The binder covers a surface with two characters: a largely hydrophobic helical patch and a neighbouring stretch of more polar loops. They belong to F-box/SPRY domain-containing protein 1 from Aphidomorpha.

Target sequence: MDVYHAPQYLPDLVLDIIFSNMELPDLLSCMLVCQNWNRVINDTRSETWKLICRRKIPKELLKSELLSQLHSHKAKLRALYHSWNPDDCSMHIVVKQNGFTLHRNPVAQSTDMARTKIGYSSGKHVWEITWTGPLGTVAMVGVSTKEAPVHCSGYLPLLGIDKHSWGWNLIDNVLLHNGVSHGSYPLLNNAPKYQIGEKLQLILDSENGTLHFEKCNEFLGIAFKNLPKTKLYPSVSAVYGNTEISVVYIGKPLYG

Starting minibinder, 63 residues: MSPLGRRLLALEGIDADELTPEDQESMEDVVEDIQKFGFFDPENEDYRSVVRAVRRRRRRRRR

In silico complex, binder last:
């Protein structure tokens, strides 16, 4: 009593191949066709996501230490789509082909900023930032709104310079917002300076309006409170030529 | 609202008419990101927030 040749009854692997080659609007329509197709597309372990991920991310990068804490193909693909936005950065910044790393061209008397593709106004979110090139005299990490400028002349703490951004200056361990110091950070006894290559977790809590950082599983204190209920984007600003910064979206923080 | 936005809401059984202007702006932003970057994340928190808000309003109206 099998009807039995309808497309909705195909083996999961065949469905995964079909779905992985669809344009997004058609894939969304397929999710509404039947329970079986919806199940296959929505399963985070499905072959659909594995096939898409392998098409979008180079194999060497999928196996790299950069993505090593992401345990599913869907999570790695999500990280790609939360990476640096090549259309929302200074003209002096190049987002490398992998999307996860930006490169600042050596331009004198320029401060240059980049934002991620996706920002949030709800939930709690973790990005991992790694500054792999030289810091120079000013190096800022933090968050901004879309209204924050991505360039200024000179060597300035651009991220944090106005009401549209909030930044931690890695050089002097000072927090900046609206051009005003918000004190020293990290909130640790004898807080060490950031060292090139360290992995820094940026935690945006859009529900409680806070930004904080963690390093080596250590809470560094709340950096900023009373953040606005608008989309906020992880951001960096840099002054050093040929410096590089990587970003990987991790997801929601672990509770424990 | 765009056809893609209506499809995303339909995945949760929500009609576009149920959205406040704030909800609609949030959904339009989500749709724009999908169109620009080519990826739909059903766990996108701004999308989930709209879904939760509609469902919360539904519960209050059924009194």
């Amino acid at each position: 009593m099998d009807v039995y040749h309808a497309p909705q009854y195909l083996p999961d692997l065949v469905l995964d191949i079909i779905f992985s080659n669809m344009e997004l609007p058609d894939l969304l329509s397929c999710m509404l066709v039947c329970q079986n197709w919806n199940r296959v597309i929505n399963d985070t372990r499905s072959e659909t996501w594995k096939l898409i991920c392998r098409r979008k991310i180079p194999k060497e990068l999928l196996k790299s230490e950069l993505l090593s804490q992401l345990h599913s193909h869907k999570a790695k693909l999500r990280a790609l789509y939360h990476s640096w936005n090549p259309d929302d950065c200074s003209m002096h910044i190049v987002v490398k082909q992998n999307g996860f790393t930006l490169h600042r061209n050596p331009v004198a008397q320029s401060t240059d900023m980049a934002r991620t593709k996706i920002g949030y106004s709800s939930g709690k979110h973790v990005w991992e930032i790694t500054w792999t090139g030289p810091l120079g005299t000013v190096a800022m990490v933090g968050v901004s709104t879309k209204e924050a400028p991505v360039h200024c002349s000179g060597y300035l703490p651009l991220l944090g310079i106005d009401k549209h951004s909030w930044g931690w200056n890695l050089i002097d361990n000072v927090l900046l917002h609206n051009g005003v110091s918000h004190g020293s950070y990290p909130l640790l006894n004898n807080a060490p300076k950031y060292q090139i290559g360290e992995k820094l977790q940026l935690i945006l809590d859009s529900e409680n309006g806070t930004l904080h950082f963690e390093k080596c599983n250590e809470f560094l204190g709340i950096a900023f409170k009373n953040l606005p209920k608008t989309k906020l984007y992880p951001s960096v600003s840099a002054v050093y030529g040929n410096t590089e910064i990587s970003v990987v979206y991790i997801g929601k923080p672990l509770y424990g | 609202m765009s056809p893609l936005g209506r499809r995303l809401l339909a995945l949760e059984g929500i009609d576009a008419d149920e959205l406040t202007p704030e909800d609609q702006e949030s959904m339009e932003d989500v749709v724009e990101d999908i169109q620009k970057f080519g990826f739909f994340d059903p766990e996108n928190e701004d999308y989930r927030s709209v879904v939760r808000a509609v469902r919360r309003r539904r519960r209050r109206r059924r009194r």

All structures and outcomes here are computed predictions, untested by experiment. Each variant is built on and compared with the parent, the best design so far. Mutations are always in the binder.

Problem. What do D33N and F37E, both in helix 2, do?

Solution. The variant ranks far worse and cannot be placed reliably. In the parent, Asp33 forms a salt bridge with target Lys231, and Phe37 rests against target Tyr81, Asn85, Lys117 and Ile118. Losing either the charge or the ring could be responsible.

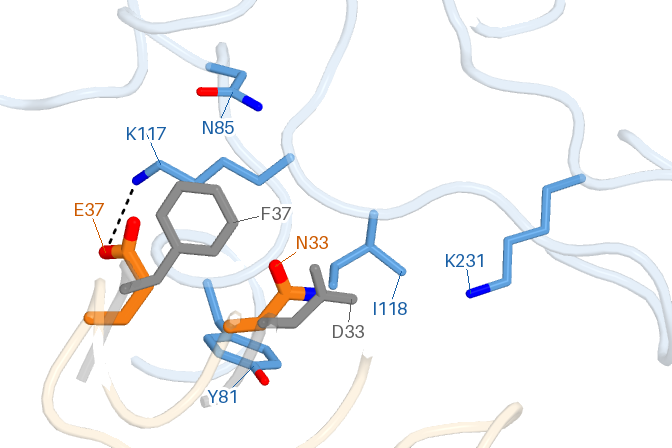
F37E and D33N near target Tyr81, Ile118 and Lys231, with old side chains gray, new ones orange and target residues blue. In every panel, a dashed line is a polar contact in that particular model; the text follows the consensus of the predictions, so the two can differ.

Problem. How does A10I in helix 1 fare with F40M in the loop after helix 2?

Solution. The pair is predicted to destabilize the complex, and its placement is uncertain. The parent's Ala10 only grazes target Leu32, while its Phe40 lies against target Leu24 and Leu28. Flexible methionine may cover these leucines less well, or isoleucine may crowd the edge.

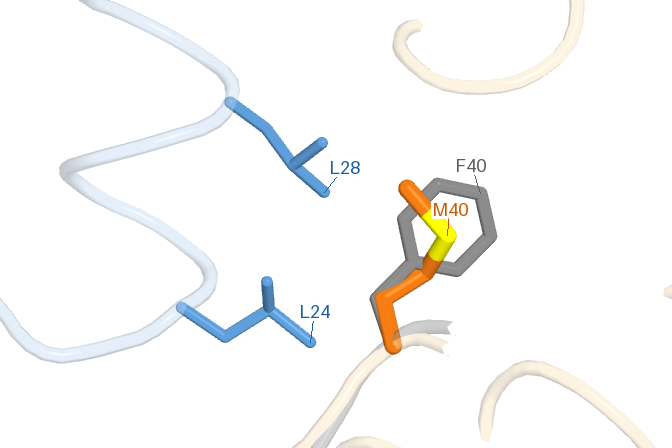
F40M beside target Leu24 and Leu28.

Problem. What follows from L11I in helix 1, E43Q in the loop and E45L in helix 3?

Solution. The result is far inferior by the score, with no dependable binding mode. In the parent, Leu11 contacts target Met31 and Leu32, Glu43 brushes target Arg78, and Glu45 lies by target Tyr120 and His125, pairing with target Lys252. Branching changes and two charges vanish together, so the cause is unresolved.

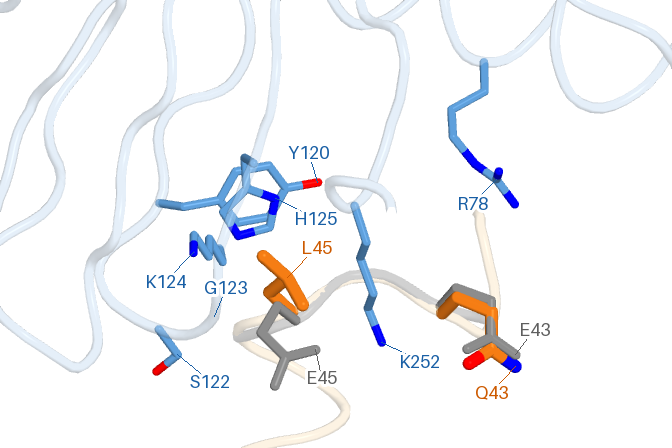
E45L and E43Q, overlaid on the parent's pose, near target Arg78, Tyr120, His125 and Lys252.

Problem. Where does D29E in helix 2, with F39H in the loop, rank?

Solution. It ranks worse. Glu29 gains a salt bridge with target Lys231, and His39 keeps phenylalanine's contacts with target Trp49, Leu77 and Tyr81. However, binder Asp46 loses its hydrogen bonds to target Ser121 and Ser122. That loss, or a more polar ring in a hydrophobic pocket, may outweigh the gain.

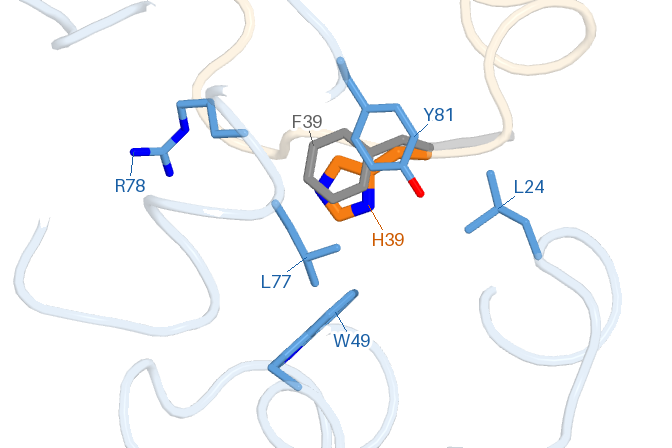
F39H among target Trp49, Leu77 and Tyr81.

Problem. What happens with E43K in the loop and D46E in helix 3?

Solution. A large predicted destabilization follows, leaving no trustworthy pose. Lysine brings a positive charge to a position near target Arg78. Glutamate may be too long to reproduce the hydrogen bonds from binder Asp46 to target Ser121 and Ser122.

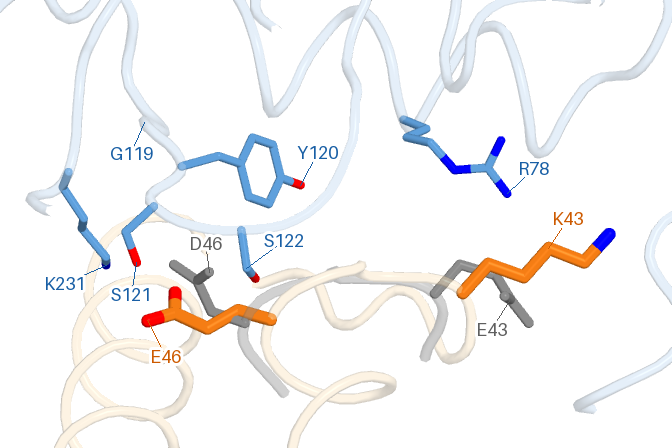
D46E and E43K near target Arg78, Ser121 and Ser122.

Problem. How do S26K in helix 2 and R60A in helix 3 compare?

Solution. This variant ranks better and becomes the parent. Neither original residue holds a steady contact, but the longer Lys26 reaches target Ser122 with a hydrogen bond. Binder Asn44 also settles against target Tyr120, and binder Glu45 no longer sits near the like-charged target Glu207. Ala60 stays off the interface, though its contribution cannot be excluded.

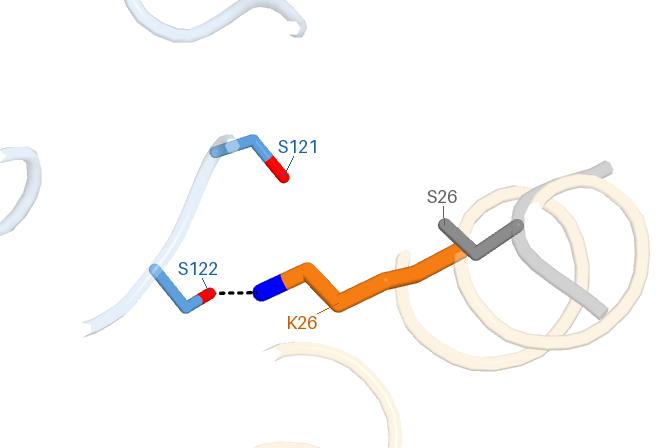
S26K beside target Ser121 and Ser122.

Problem. What do K26A and D33T in helix 2 do alongside N44D in the loop?

Solution. They are far inferior by the score, and the pose becomes unreliable. Alanine cannot make the side-chain hydrogen bond to target Ser122, threonine cannot form the salt bridge with target Lys231, and aspartate adds charge beside target Tyr120. Any of these might matter.

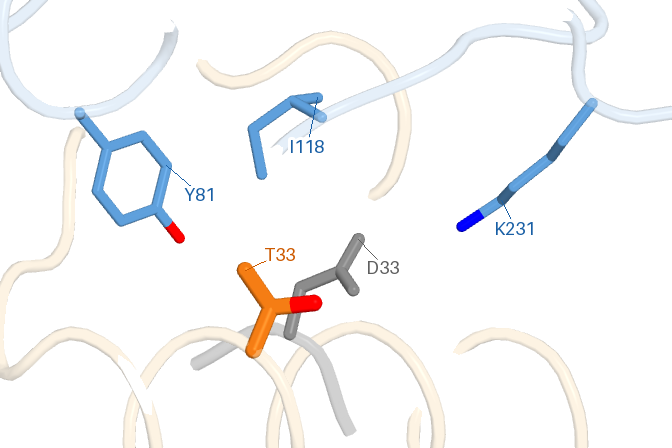
D33T near target Tyr81, Ile118 and Lys231.

Problem. What does E45L do alone?

Solution. It ranks far worse, with no convincing placement. The parent's Glu45 lies against target Tyr120, Gly123 and His125, a polar setting that probably suits a carboxylate better than branched hydrocarbon. This mutation could by itself account for the earlier result with L11I and E43Q.

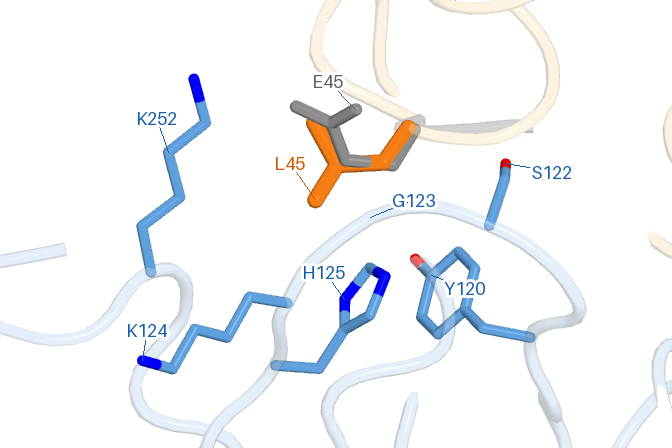
E45L near target Tyr120, Gly123 and His125.

Problem. How do E45M and D46K, neighbours in helix 3, fare?

Solution. The model predicts strong destabilization and finds no reliable pose. Methionine again makes position 45 nonpolar, while lysine cannot accept the backbone hydrogen bonds that binder Asp46 takes from target Ser121 and Ser122. Both losses plausibly contribute.

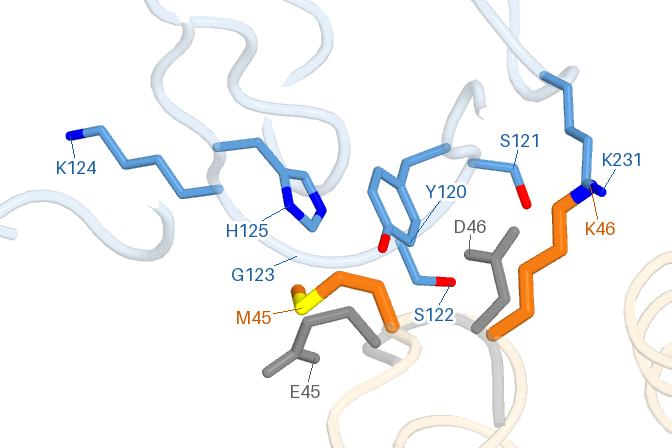
D46K and E45M, overlaid on the parent's pose, near target Tyr120, Ser121, Ser122 and His125.

Problem. What comes of D29Y and D33V in helix 2?

Solution. The variant is far inferior by the score. Tyr29 adds hydrogen bonds to target Tyr233 and the backbone of target Gly119, while Val33 still touches target Ile118 but gives up the salt bridge with target Lys231. The binder shifts, its Lys26 leaving target Ser122 and its Phe37 leaving target Ile118. The new bonds apparently do not compensate.

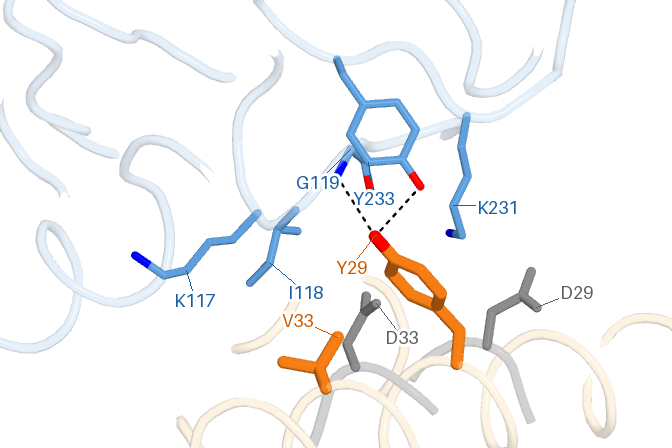
D29Y and D33V near target Ile118, Gly119, Lys231 and Tyr233.

Problem. Where do D33T and F37Y in helix 2, plus E43D in the loop, rank?

Solution. They rank far worse. Asp43 preserves a salt bridge with target Arg78, but Thr33 loses the one with target Lys231, which pairs with binder Asp29 and Asp46 instead. Tyr37 meets target Tyr81 and Lys117 but lets go of Asn85 and Ile118. Every replacement of Asp33 has fared badly, suggesting that its charge matters, though none was tested alone.

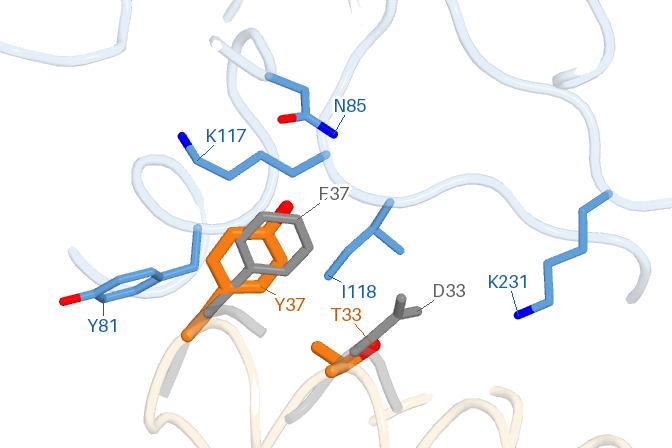
F37Y and D33T near target Tyr81, Asn85, Ile118 and Lys231.

Problem. What is the effect of V54A in helix 3?

Solution. It is predicted to stabilize the complex and joins the parent. Neither side chain steadily touches the target, so contacts do not explain the gain. Alanine's greater helix propensity is one possibility.

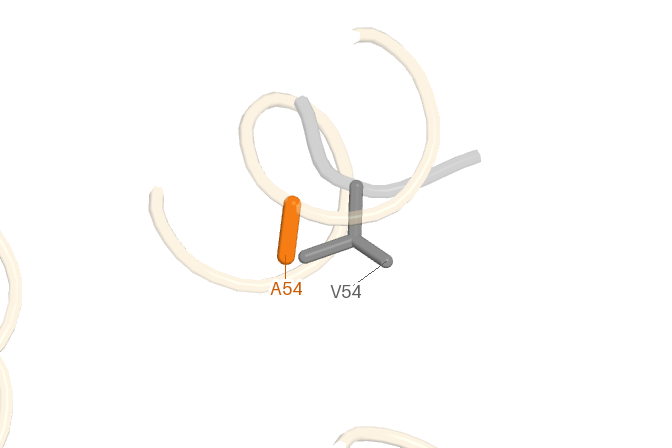
V54A, with no target residue close enough to draw.

Problem. What about P3E in helix 1 and I14V in the following loop?

Solution. The ranking is essentially unchanged, and the parent stays. Neither position holds a steady target contact before or after, which may explain the tolerance.

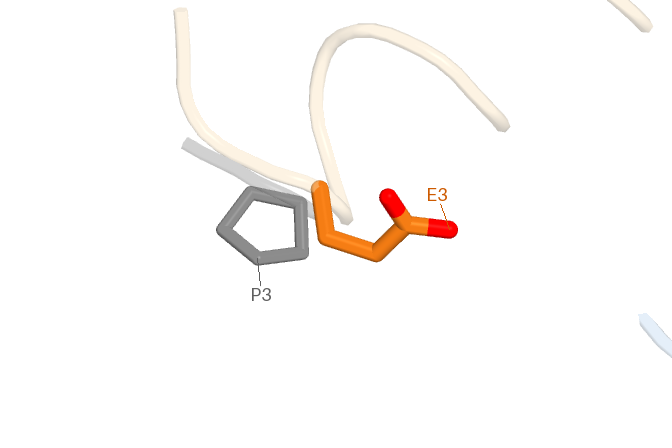
P3E, with no target residue close enough to draw.

Problem. How does R7H in helix 1 fare with G38L and F39V in the loop after helix 2?

Solution. The combination is predicted to destabilize the complex greatly, leaving its arrangement uncertain. The parent's Arg7 hydrogen bonds to the backbone of target Leu32, and its Phe39 nestles among target Leu24, Trp49, Arg78 and Tyr81. Histidine may fall short, valine may underfill the pocket, and replacing binder Gly38 may strain the loop.

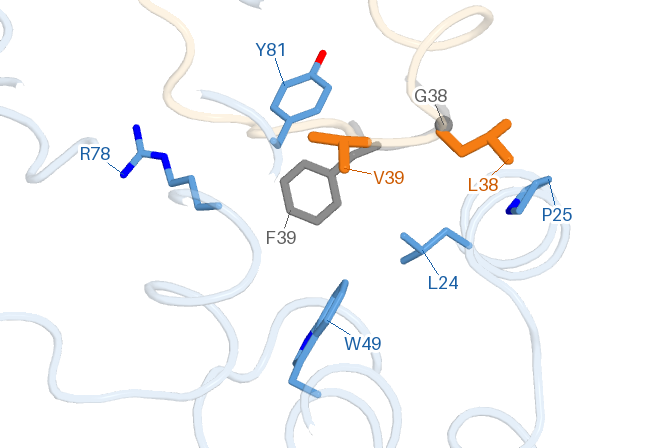
F39V and G38L, overlaid on the parent's pose, near target Leu24, Trp49, Arg78 and Tyr81.

Problem. What do V31A and I34V in helix 2 do?

Solution. They are about level by the score and are not kept. Position 31 remains off the interface, and Val34 packs against target Leu28, which isoleucine only skims. Binder Glu43 loses its salt bridge with target Arg78, so small effects may cancel.

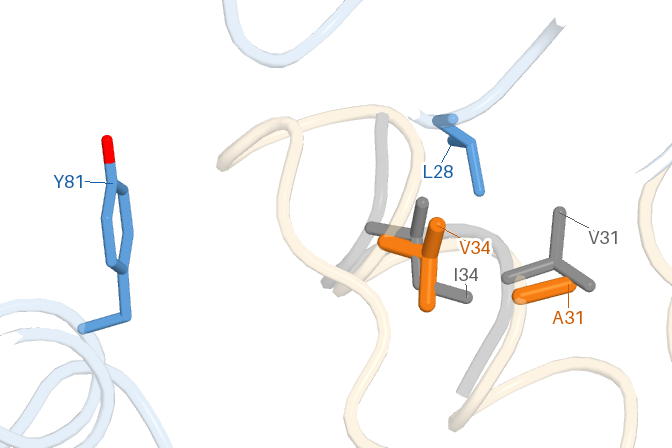
I34V and V31A with target Leu28 and Tyr81.

Problem. What results from P3E in helix 1, E32R in helix 2 and F39Y in the loop?

Solution. The variant ranks better, and all three mutations are kept. Tyr39 retains phenylalanine's contacts with target Leu24, Arg78 and Tyr81, exchanging Trp49 for Leu77. Binder Lys36 gains a salt bridge with target Asp87, while binder Asp41 loses one with target Arg78. Glu3 and Arg32 make no steady contact. Tyrosine may fit the pocket better, but its effect is not isolated.

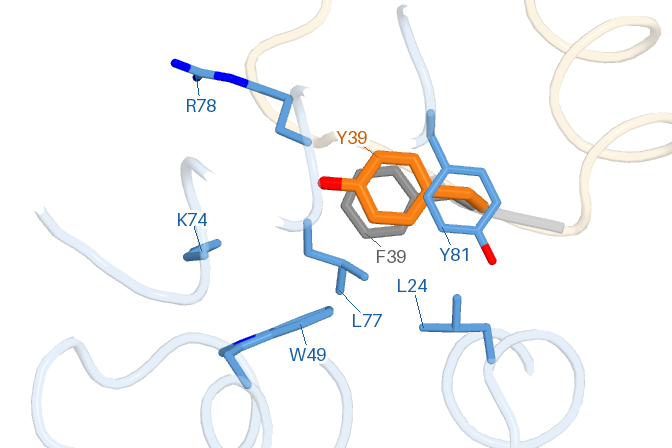
F39Y among target Leu24, Trp49, Leu77, Arg78 and Tyr81.

This variant is the best overall. Carrying P3E, S26K, E32R, F39Y, V54A and R60A, it ranks far better than the start and has a confidently predicted interface.

Final sequence: MSELGRRLLALEGIDADELTPEDQEKMEDVVRDIQKFGYFDPENEDYRSVVRAARRRRRARRR

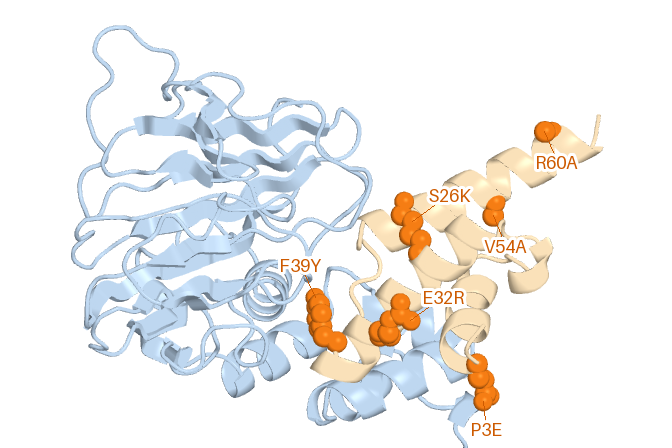
The final complex, with the target pale blue, the binder pale orange and side chains that differ from the start as orange spheres.

The predictions favor large aromatic residues at the centre of the binder's interface: Phe37 against target Tyr81 and Ile118, Tyr39 or Phe39 against target Leu24 and Tyr81, and Phe40 against target Leu28. Binder Leu4, Arg7 and Leu11 extend this cover along target Leu28 and Leu32.

On the polar side, they favor binder Asp33 opposite target Lys231, binder Glu45 beside target Tyr120 and His125, and the short carboxylate of binder Asp46 at target Ser121 and Ser122. Binder Lys26 and Ser49 add hydrogen bonds to that same Ser122, and binder Lys36 pairs with target Asp87. Away from the interface, alanine is favored at binder position 54.

The clearest thing to avoid is leucine at binder position 45. Neutralizing position 33, lengthening or reversing the charge at 46, and shrinking or replacing the rings at 37, 39 and 40, apart from F39Y, also look unfavorable, although that evidence comes from combined mutations.